Mutating an antibody Fv against a bacterial DUF6876 domain-containing protein

This site on a bacterial DUF6876 domain-containing protein mixes greasy and charged chemistry. One loop carries proline, leucine and phenylalanine between arginines, while a neighbouring helical surface presents aromatic rings, an aspartate and polar groups. A binder has to cover the nonpolar parts without burying charges unpaired.

Target: MCDNNQRRQEIEANLSQFCGSTTFYRHPLFRGFLYTEGVQYLAEAAEAYWLIDCILSHQINPKVKNNPDLQEFQLWQLVVSEDQTAVLTCLRDTDDPVLSQEIGYTDFCLPEISFYLCNKTLMLKSEY

Starting Fv: VH: QVQLQQSGPRLVRPSQTLSLTCAISGDSISSSDESWNWIRQSPSRGLEWLGYTDYDDEWENDYAVSVKSRITVNPDTSRNQFTLQLNSVTPEDTALYYCARLNEYSTLDYWGQGTLVTVSS VL: QSALTQPASVSGSPGQSITISCTGTSSDIGRYYSVSWYQQHPDKAPKVLLYYWDYLASGVSSRFSGSKSGNTASLTISGLQAEDQADYHCSSAAYNQLFVFGGGTKLTVL

Predicted complex (target, then binder):
Amino acid sequence: MCDNNQRRQEIEANLSQFCGSTTFYRHPLFRGFLYTEGVQYLAEAAEAYWLIDCILSHQINPKVKNNPDLQEFQLWQLVVSEDQTAVLTCLRDTDDPVLSQEIGYTDFCLPEISFYLCNKTLMLKSEY
Amino acid sequence: QVQLQQSGPRLVRPSQTLSLTCAISGDSISSSDESWNWIRQSPSRGLEWLGYTDYDDEWENDYAVSVKSRITVNPDTSRNQFTLQLNSVTPEDTALYYCARLNEYSTLDYWGQGTLVTVSS
Amino acid sequence: QSALTQPASVSGSPGQSITISCTGTSSDIGRYYSVSWYQQHPDKAPKVLLYYWDYLASGVSSRFSGSKSGNTASLTISGLQAEDQADYHCSSAAYNQLFVFGGGTKLTVL
């Protein structure tokens, strides 16, 4: 809590080290999905397993499930505001949002983070 | 069509092992996108998740903290079924036991018919 | 001693709306969005109504809806019908096990 700035700096320094993944983690509730070593690190270090849940929970949404392009590739972005609110957005491409979720409170320590979901595997952009 | 059929004894004495079987039709127990779960229900505790088995290149298990020291869930691929063993039972284990499939979207979509197990001397 | 707290019973008249609460902690409902609701008629296994707090399961009436705020999730049934008389259970992902359930709520339609 009092070291949120230190936690942010430590996480940012470590994220650049994830450029691929040889170990994949299966989500225990969303059984058809995997996530990478980098996503596992982020979820653990930033106490952000809820973010994996948020992203994966939207996969059954008709706007996502019924979109063929999104079955191959999804861009997910979390943007955190100074008032500790956040918006999680699913995009088909950088300029093509499909849905957004407002998050009323988060203590997530990064101002933003992006993920790719490719072939049901969630990864950091650096691991693509 | 997926169906789950339960079997096993309905009366168990304290300190013995409760054993139940869940036979699967219309699906494979070794499907990698699904897990095979045991849940029980009692008036005092409501529904309670007990544990699962699933296949991901190997068989894996996880169990609820409250029963972890006494429970085993075993797959049987040759018969396409899985079992619950709960050791050292007490009257507090009296409950209606269900098996259920957890699908790839985190939904318990198919349930067995339920087996009421009474633990009494 | 269920991990999630639900009222033991609620009642309503046909055509009314009712809401069933499900309260947990920061280790379950307050941490995760994986919240589901199940309907259970007498002598039957539970049947999923909603998952991920507000997504309708296939074949479920849009009279059922969900919401989530803080450590509390809610199920709302609008246009109450006699067939809605049943037990209702919530569940949530939880920190140190797959998920946990509420104690259940008996809905009576008067």
């Amino acid at each position: 809590m009092c070291d949120n700035n230190q936690r942010r700096q430590e996480i940012e320094a470590n994220l650049s080290q994830f450029c691929g993944s040889t170990t994949f983690y299966r989500h225990p509730l969303f059984r058809g999905f995997l996530y990478t070593e980098g996503v596992q690190y982020l979820a653990e270090a930033a106490e952000a397993y809820w973010l994996i849940d948020c992203i994966l929970s939207h996969q059954i949404n008709p706007k996502v499930k019924n979109n063929p392009d999104l079955q191959e590739f999804q861009l997910w972005q979390l943007v955190v505001s100074e008032d500790q609110t956040a918006v999680l957005t699913c995009l088909r491409d950088t300029d093509d949002p499909v849905l957004s979720q407002e998050i009323g409170y988060t203590d997530f320590c990064l101002p933003e983070i992006s993920f790719y979901l490719c072939n049901k595997t969630l990864m950091l952009k650096s691991e693509y | 069509q997926v169906q789950l059929q339960q079997s096993g004894p309905r009366l168990v004495r304290p300190s013995q092992t409760l054993s139940l079987t869940c036979a699967i039709s219309g699906d494979s127990i070794s499907s990698s996108d699904e897990s095979w779960n045991w849940i029980r229900q009692s008036p005092s505790r409501g529904l309670e998740w007990l544990g699962y088995t699933d296949y991901d290149d190997e068989w894996e298990n996880d169990y609820a903290v409250s029963v972890k020291s006494r429970i085993t869930v075993n797959p049987d691929t040759s018969r396409n079924q899985f079992t619950l063993q709960l050791n050292s039972v007490t009257p507090e284990d009296t409950a209606l036991y269900y098996c259920a499939r957890l699908n790839e979207y985190s939904t318990l979509d198919y349930w067995g018919q339920g087996t009421l197990v009474t633990v009494s001397s | 001693q269920s991990a999630l707290t639900q009222p033991a019973s609620v009642s309503g008249s046909p055509g009314q709306s009712i809401t069933i609460s499900c309260t947990g902690t920061s280790s379950d409902i307050g941490r995760y969005y994986s919240v589901s609701w199940y309907q259970q008629h007498p002598d039957k296994a539970p049947k999923v109504l909603l998952y991920y707090w507000d997504y309708l399961a296939s074949g479920v009436s849009s009279r059922f809806s969900g919401s989530k705020s803080g450590n509390t999730a809610s199920l709302t049934i609008s246009g109450l019908q006699a067939e809605d008389q049943a037990d209702y259970h919530c569940s949530s992902a939880a920190y140190n096990q797959l998920f946990v359930f509420g104690g259940g709520t008996k809905l009576t339609v008067l």

All structures and outcomes here are computed, and none is confirmed by experiment. Binder residues carry H: (heavy) or L: (light) and are numbered sequentially along each chain; target residues have no prefix.

Step 1 combines H:E104R and L:Y33D. H:E104 in CDR-H3 grazes R31, and L:Y33 in CDR-L1 grazes Q101. The variant is predicted to bind less tightly than the starting Fv, which remains the working design. No reliable pose emerges, so contacts cannot explain the loss.

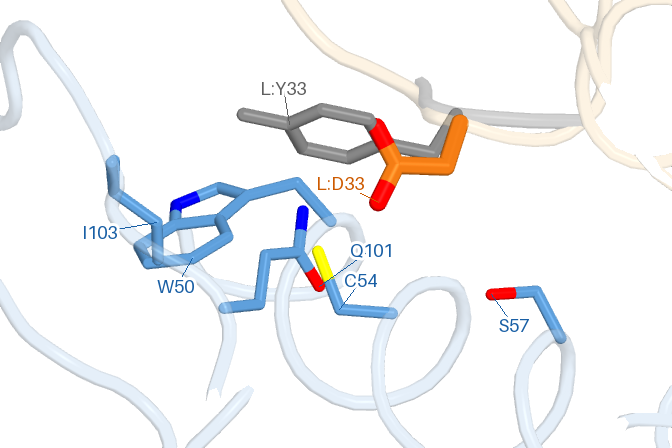
L:Y33D laid onto the earlier pose, with the old side chain gray, the new one orange, and target W50, C54, S57 and Q101 blue. Dashes in these pictures mark polar contacts in a single prediction; only those that persist from model to model count as bonds in the text.

Step 2 is H:E34S in CDR-H1, where the glutamate brushes R31. The predicted outcome is a gain, and this becomes the working design. The serine also just brushes R31, but H:Y105 now lies against K65 and L:Y52 hydrogen-bonds to H58 and N61. The benefit may come indirectly, from a shift in how the Fv sits.

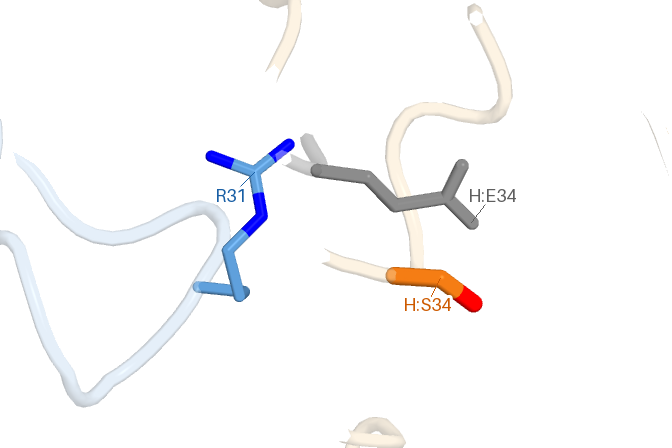
H:E34S beside target R31.

Step 3 pairs H:Y105D with L:Y33S. H:Y105 in CDR-H3 rests on K65, and L:Y33 now rests on H58 and Q101. Modelled affinity falls sharply, and the pair is dropped. The pose is uncertain; lost aromatic packing at either position could be responsible.

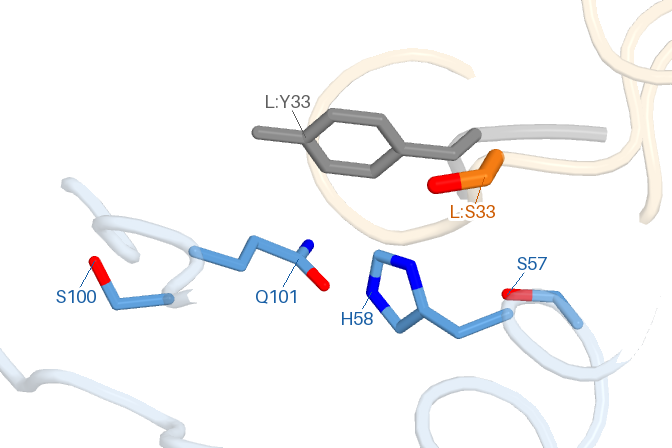
L:Y33S with target S57, H58 and Q101.

Step 4 makes H:S106W and L:Y33T. H:S106 in CDR-H3 touches L29, and L:Y33 touches H58 and Q101. The variant is predicted to bind far less tightly than the working design. The tryptophan spans L29, F30 and I60, and the threonine hydrogen-bonds to S57 and meets H58, but L:R31 loses its backbone hydrogen bond to Q101 and L:Y32 leaves C54. Fitting the larger ring may displace CDR-L1.

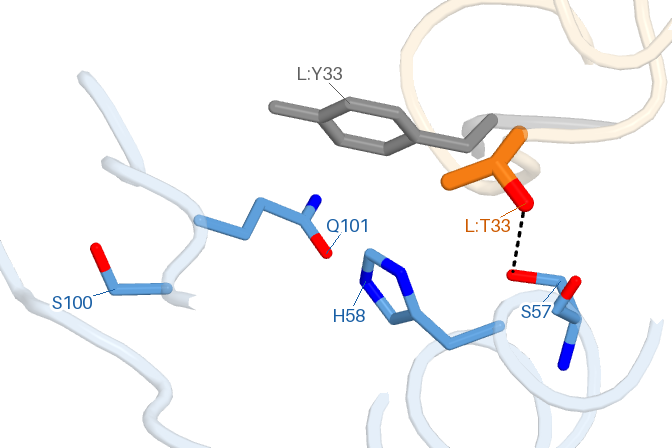
L:Y33T with target S57, H58 and Q101.

Step 5 is L:Y95R in CDR-L3, where the tyrosine lies against Y49 and W50. The computed outcome is a loss. The arginine finds no lasting partner, and H:Y52 leaves P28. In this setting, aromatic packing seems to be given up for nothing in return.

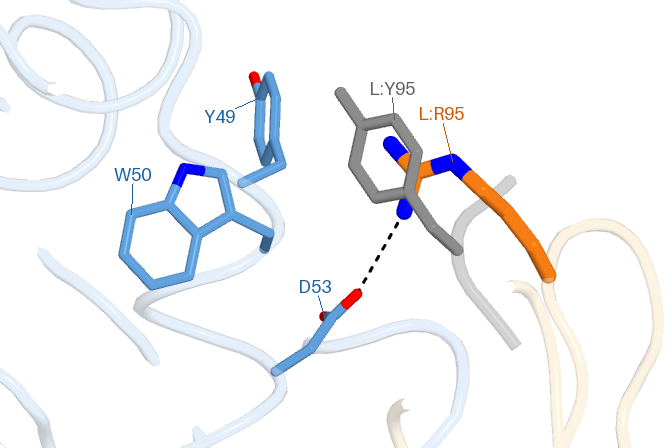
L:Y95R with target Y49, W50 and D53.

Step 6 combines H:Y105D and L:L98V. The tyrosine contacts K65, and the CDR-L3 leucine covers P28 and L29. Predicted affinity falls steeply, with no dependable pose. Both variants containing H:Y105D fare badly, which casts suspicion on it without isolating it.

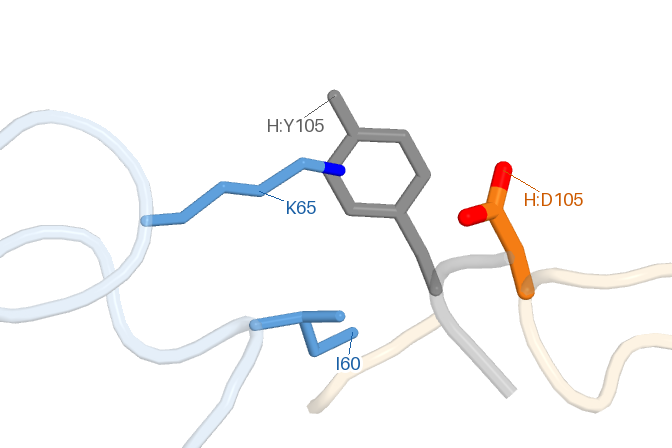
H:Y105D with target I60 and K65.

Step 7 makes H:E60D in CDR-H2 and L:Y55N in CDR-L2. The glutamate has no persistent contact, and the tyrosine rests on P62. The variant is expected to bind about as tightly as the working design and is not adopted. The aspartate forms a salt bridge with R31 while the asparagine still meets P62, so the effects may be small or may cancel.

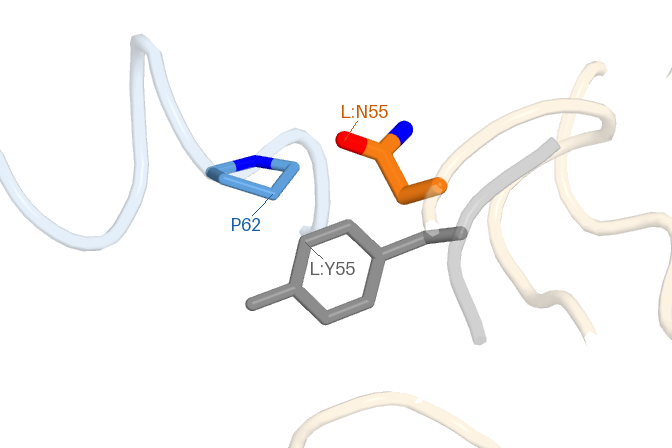
L:Y55N beside target P62.

Step 8 makes L:R31V and L:Y33R in CDR-L1. L:R31 lies along W50 and C54 with a backbone hydrogen bond to Q101, and L:Y33 covers H58 and Q101. The predicted outcome is a large loss. Both new side chains only skim the target, and L:Y52 loses its hydrogen bonds to H58 and N61, suggesting that the light chain loosens from the helical surface.

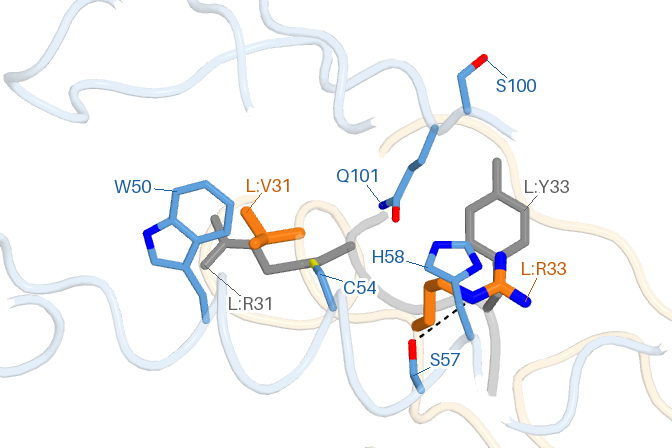
L:R31V and L:Y33R with target W50, C54, H58 and Q101.

Step 9 pairs H:L102Y with L:Y33S. The CDR-H3 leucine touches L29, and L:Y33 touches H58 and Q101. Computed affinity drops a long way. Crowding at L29 is conceivable, but there is no trustworthy pose to check it against.

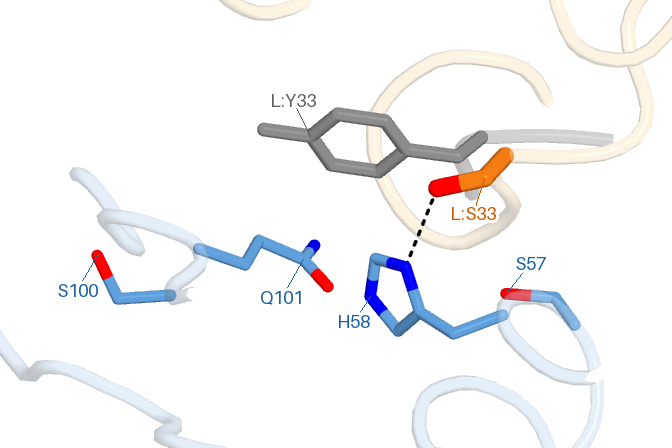
L:Y33S near target S57, H58, S100 and Q101.

Step 10 combines L:S34T and L:Y95R. The CDR-L1 serine touches F30, and the tyrosine touches Y49 and W50. The variant is predicted to bind more tightly and becomes the working design. The threonine reaches F30, S57 and I60, while the arginine lies on Y49 and forms a salt bridge with D53. Since L:Y95R alone is a loss, the threonine's extra methyl appears to make the difference, perhaps by seating the chain where the arginine can pair.

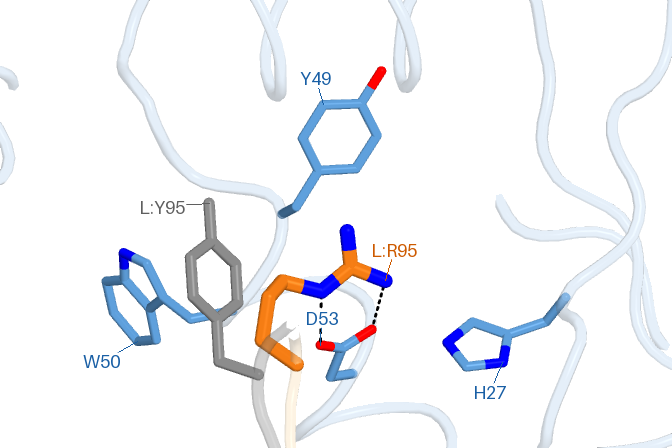
L:Y95R with target H27, Y49, W50 and D53.

Step 11 makes H:D54Y and H:D56N in CDR-H2, where the aspartates form salt bridges with R31 and R26 respectively. The modelled outcome is a large loss, and the pose is unresolved. Removing both charges may leave the arginines poorly compensated, or the tyrosine may not fit.

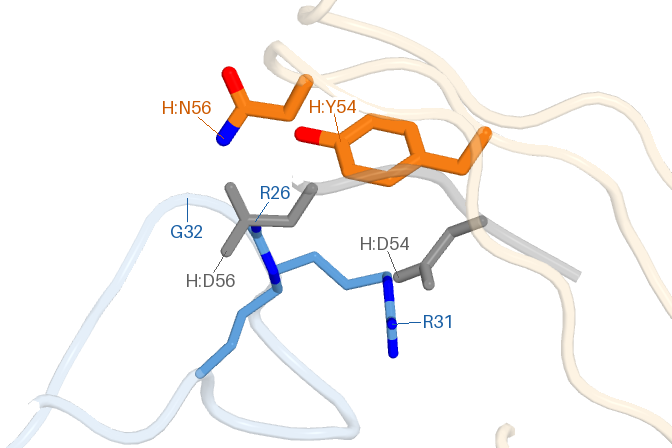
H:D54Y and H:D56N with target R26, R31 and G32.

Step 12 is L:Y55R, at a tyrosine that hydrogen-bonds to N61 and rests on P62. Predicted affinity falls sharply. The arginine hardly reaches P62, L:T34 leaves I60, and L:R95 loses its Y49 packing and D53 salt bridge. Asparagine is tolerated here in step 7, so arginine's charge or length is a likelier cause than the missing ring.

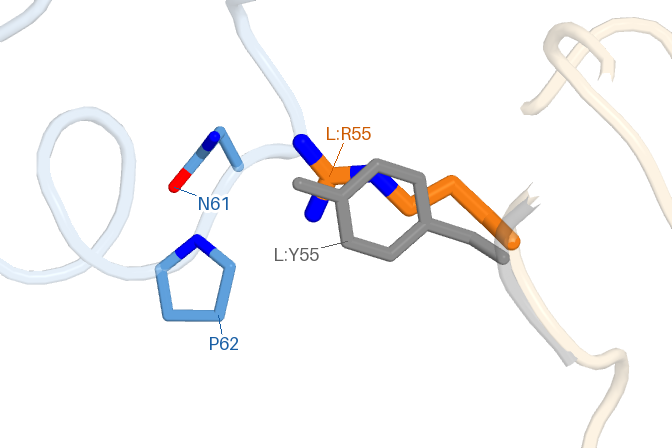
L:Y55R with target N61 and P62, the old binder laid onto the new pose.

Step 13 pairs L:Y33A with L:A93Y. L:Y33 covers H58 and Q101, while L:A93 in CDR-L3 grazes L29 and F30. The variant is predicted to bind more tightly and becomes the working design. The new tyrosine fits against H27, L29, F30 and D53 and hydrogen-bonds to D53, while L:A33 only skims S57 and H58. H:S106 loses a hydrogen bond to the L29 backbone, and L:R31 leaves C54. Filling the space beside the nonpolar loop plausibly outweighs these losses, though neither mutation is tested alone.

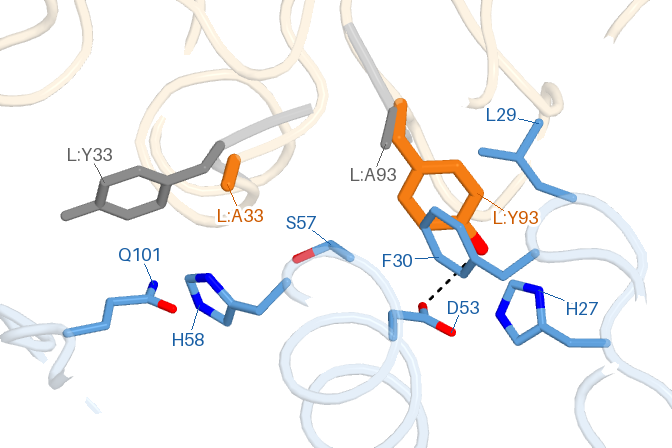
L:A93Y and L:Y33A with target H27, L29, F30, D53 and H58.

Step 14 is H:D54A, at the aspartate paired with R31. The computed outcome is a wash, and the working design keeps its aspartate. The alanine still touches R31, and H:Y55 and H:E104 gain backbone hydrogen bonds with that arginine. Salt bridges from H:E60 to R26 and H:E104 to K65 disappear. The H:D54 charge seems dispensable, perhaps because its neighbours rearrange.

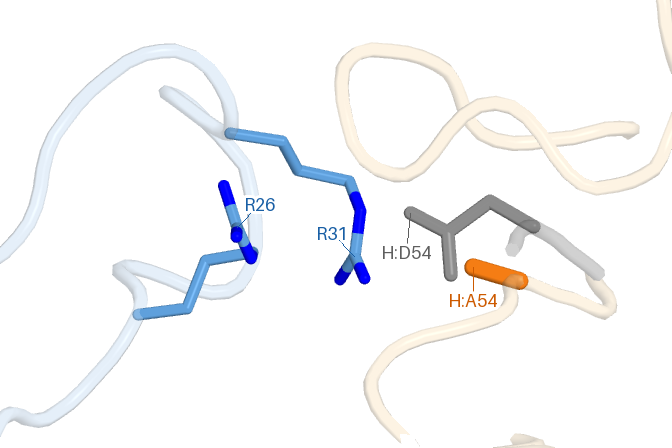
H:D54A with target R26 and R31.

Step 15 combines H:Y55W and L:Y52H. H:Y55 in CDR-H2 brushes R31, while L:Y52 in CDR-L2 lies across H58, I60 and N61, hydrogen-bonding to H58 and N61. Expected affinity falls steeply. The tryptophan makes a backbone hydrogen bond to R31, but the histidine keeps only N61; the H:E104 bridge to K65 and the L:T34 contact with S57 also go. Histidine may be too short here, although the tryptophan could share the blame.

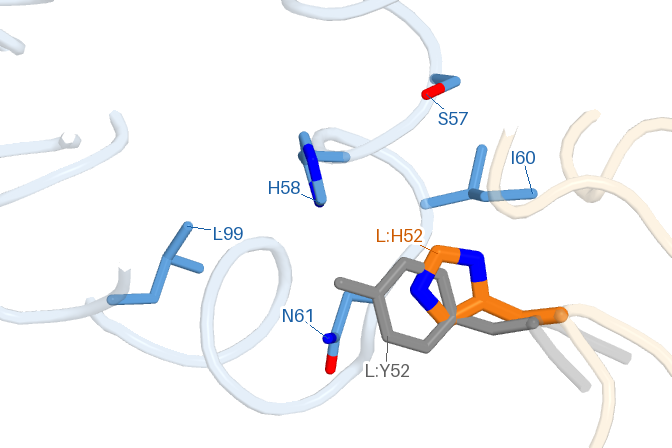
L:Y52H with target S57, H58, I60 and N61.

The best design is that of step 13, carrying H:E34S, L:Y33A, L:S34T, L:A93Y and L:Y95R. It is predicted to bind far better than the start, with moderate confidence in the modelled interface.

Final Fv: VH: QVQLQQSGPRLVRPSQTLSLTCAISGDSISSSDSSWNWIRQSPSRGLEWLGYTDYDDEWENDYAVSVKSRITVNPDTSRNQFTLQLNSVTPEDTALYYCARLNEYSTLDYWGQGTLVTVSS VL: QSALTQPASVSGSPGQSITISCTGTSSDIGRYATVSWYQQHPDKAPKVLLYYWDYLASGVSSRFSGSKSGNTASLTISGLQAEDQADYHCSSYARNQLFVFGGGTKLTVL

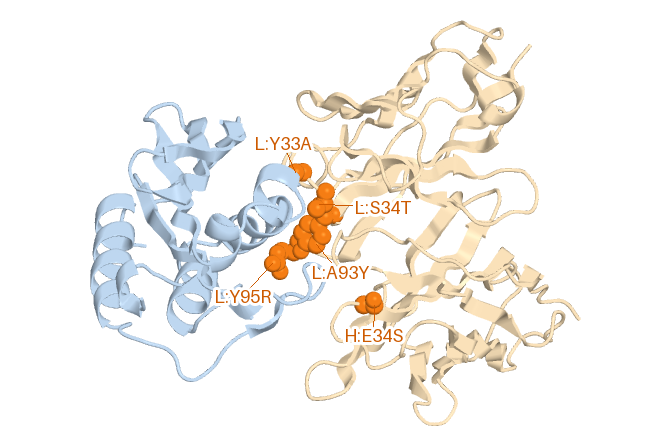
The final complex, with the target pale blue, the binder pale orange and the mutated side chains as orange spheres.

The predictions favor a nonpolar cradle for P28, L29 and F30, built from H:L102, L:L98, L:F99, a threonine at L:34 and a tyrosine at L:93. On the helical surface, they favor hydrogen-bonding tyrosines, with L:Y32 and L:Y93 at D53 and L:Y52 at H58 and N61, while L:R31 covers W50. Arginine at L:95 pairs with D53, but is favored only alongside L:T34. Acidic heavy-chain residues face R26, R31 and K65, although H:54 accepts alanine and H:34 does better with serine than glutamate.

They disfavor arginine at L:55 and, less certainly because the mutations come in pairs, aspartate at H:105, histidine at L:52, large rings at H:102 or H:106, and H:D54Y with H:D56N. L:33 needs no ring in the L:Y93 design, and its other replacements are never isolated. Added contacts or salt bridges alone do not ensure a predicted gain, so each is best judged by what happens across the rest of the interface.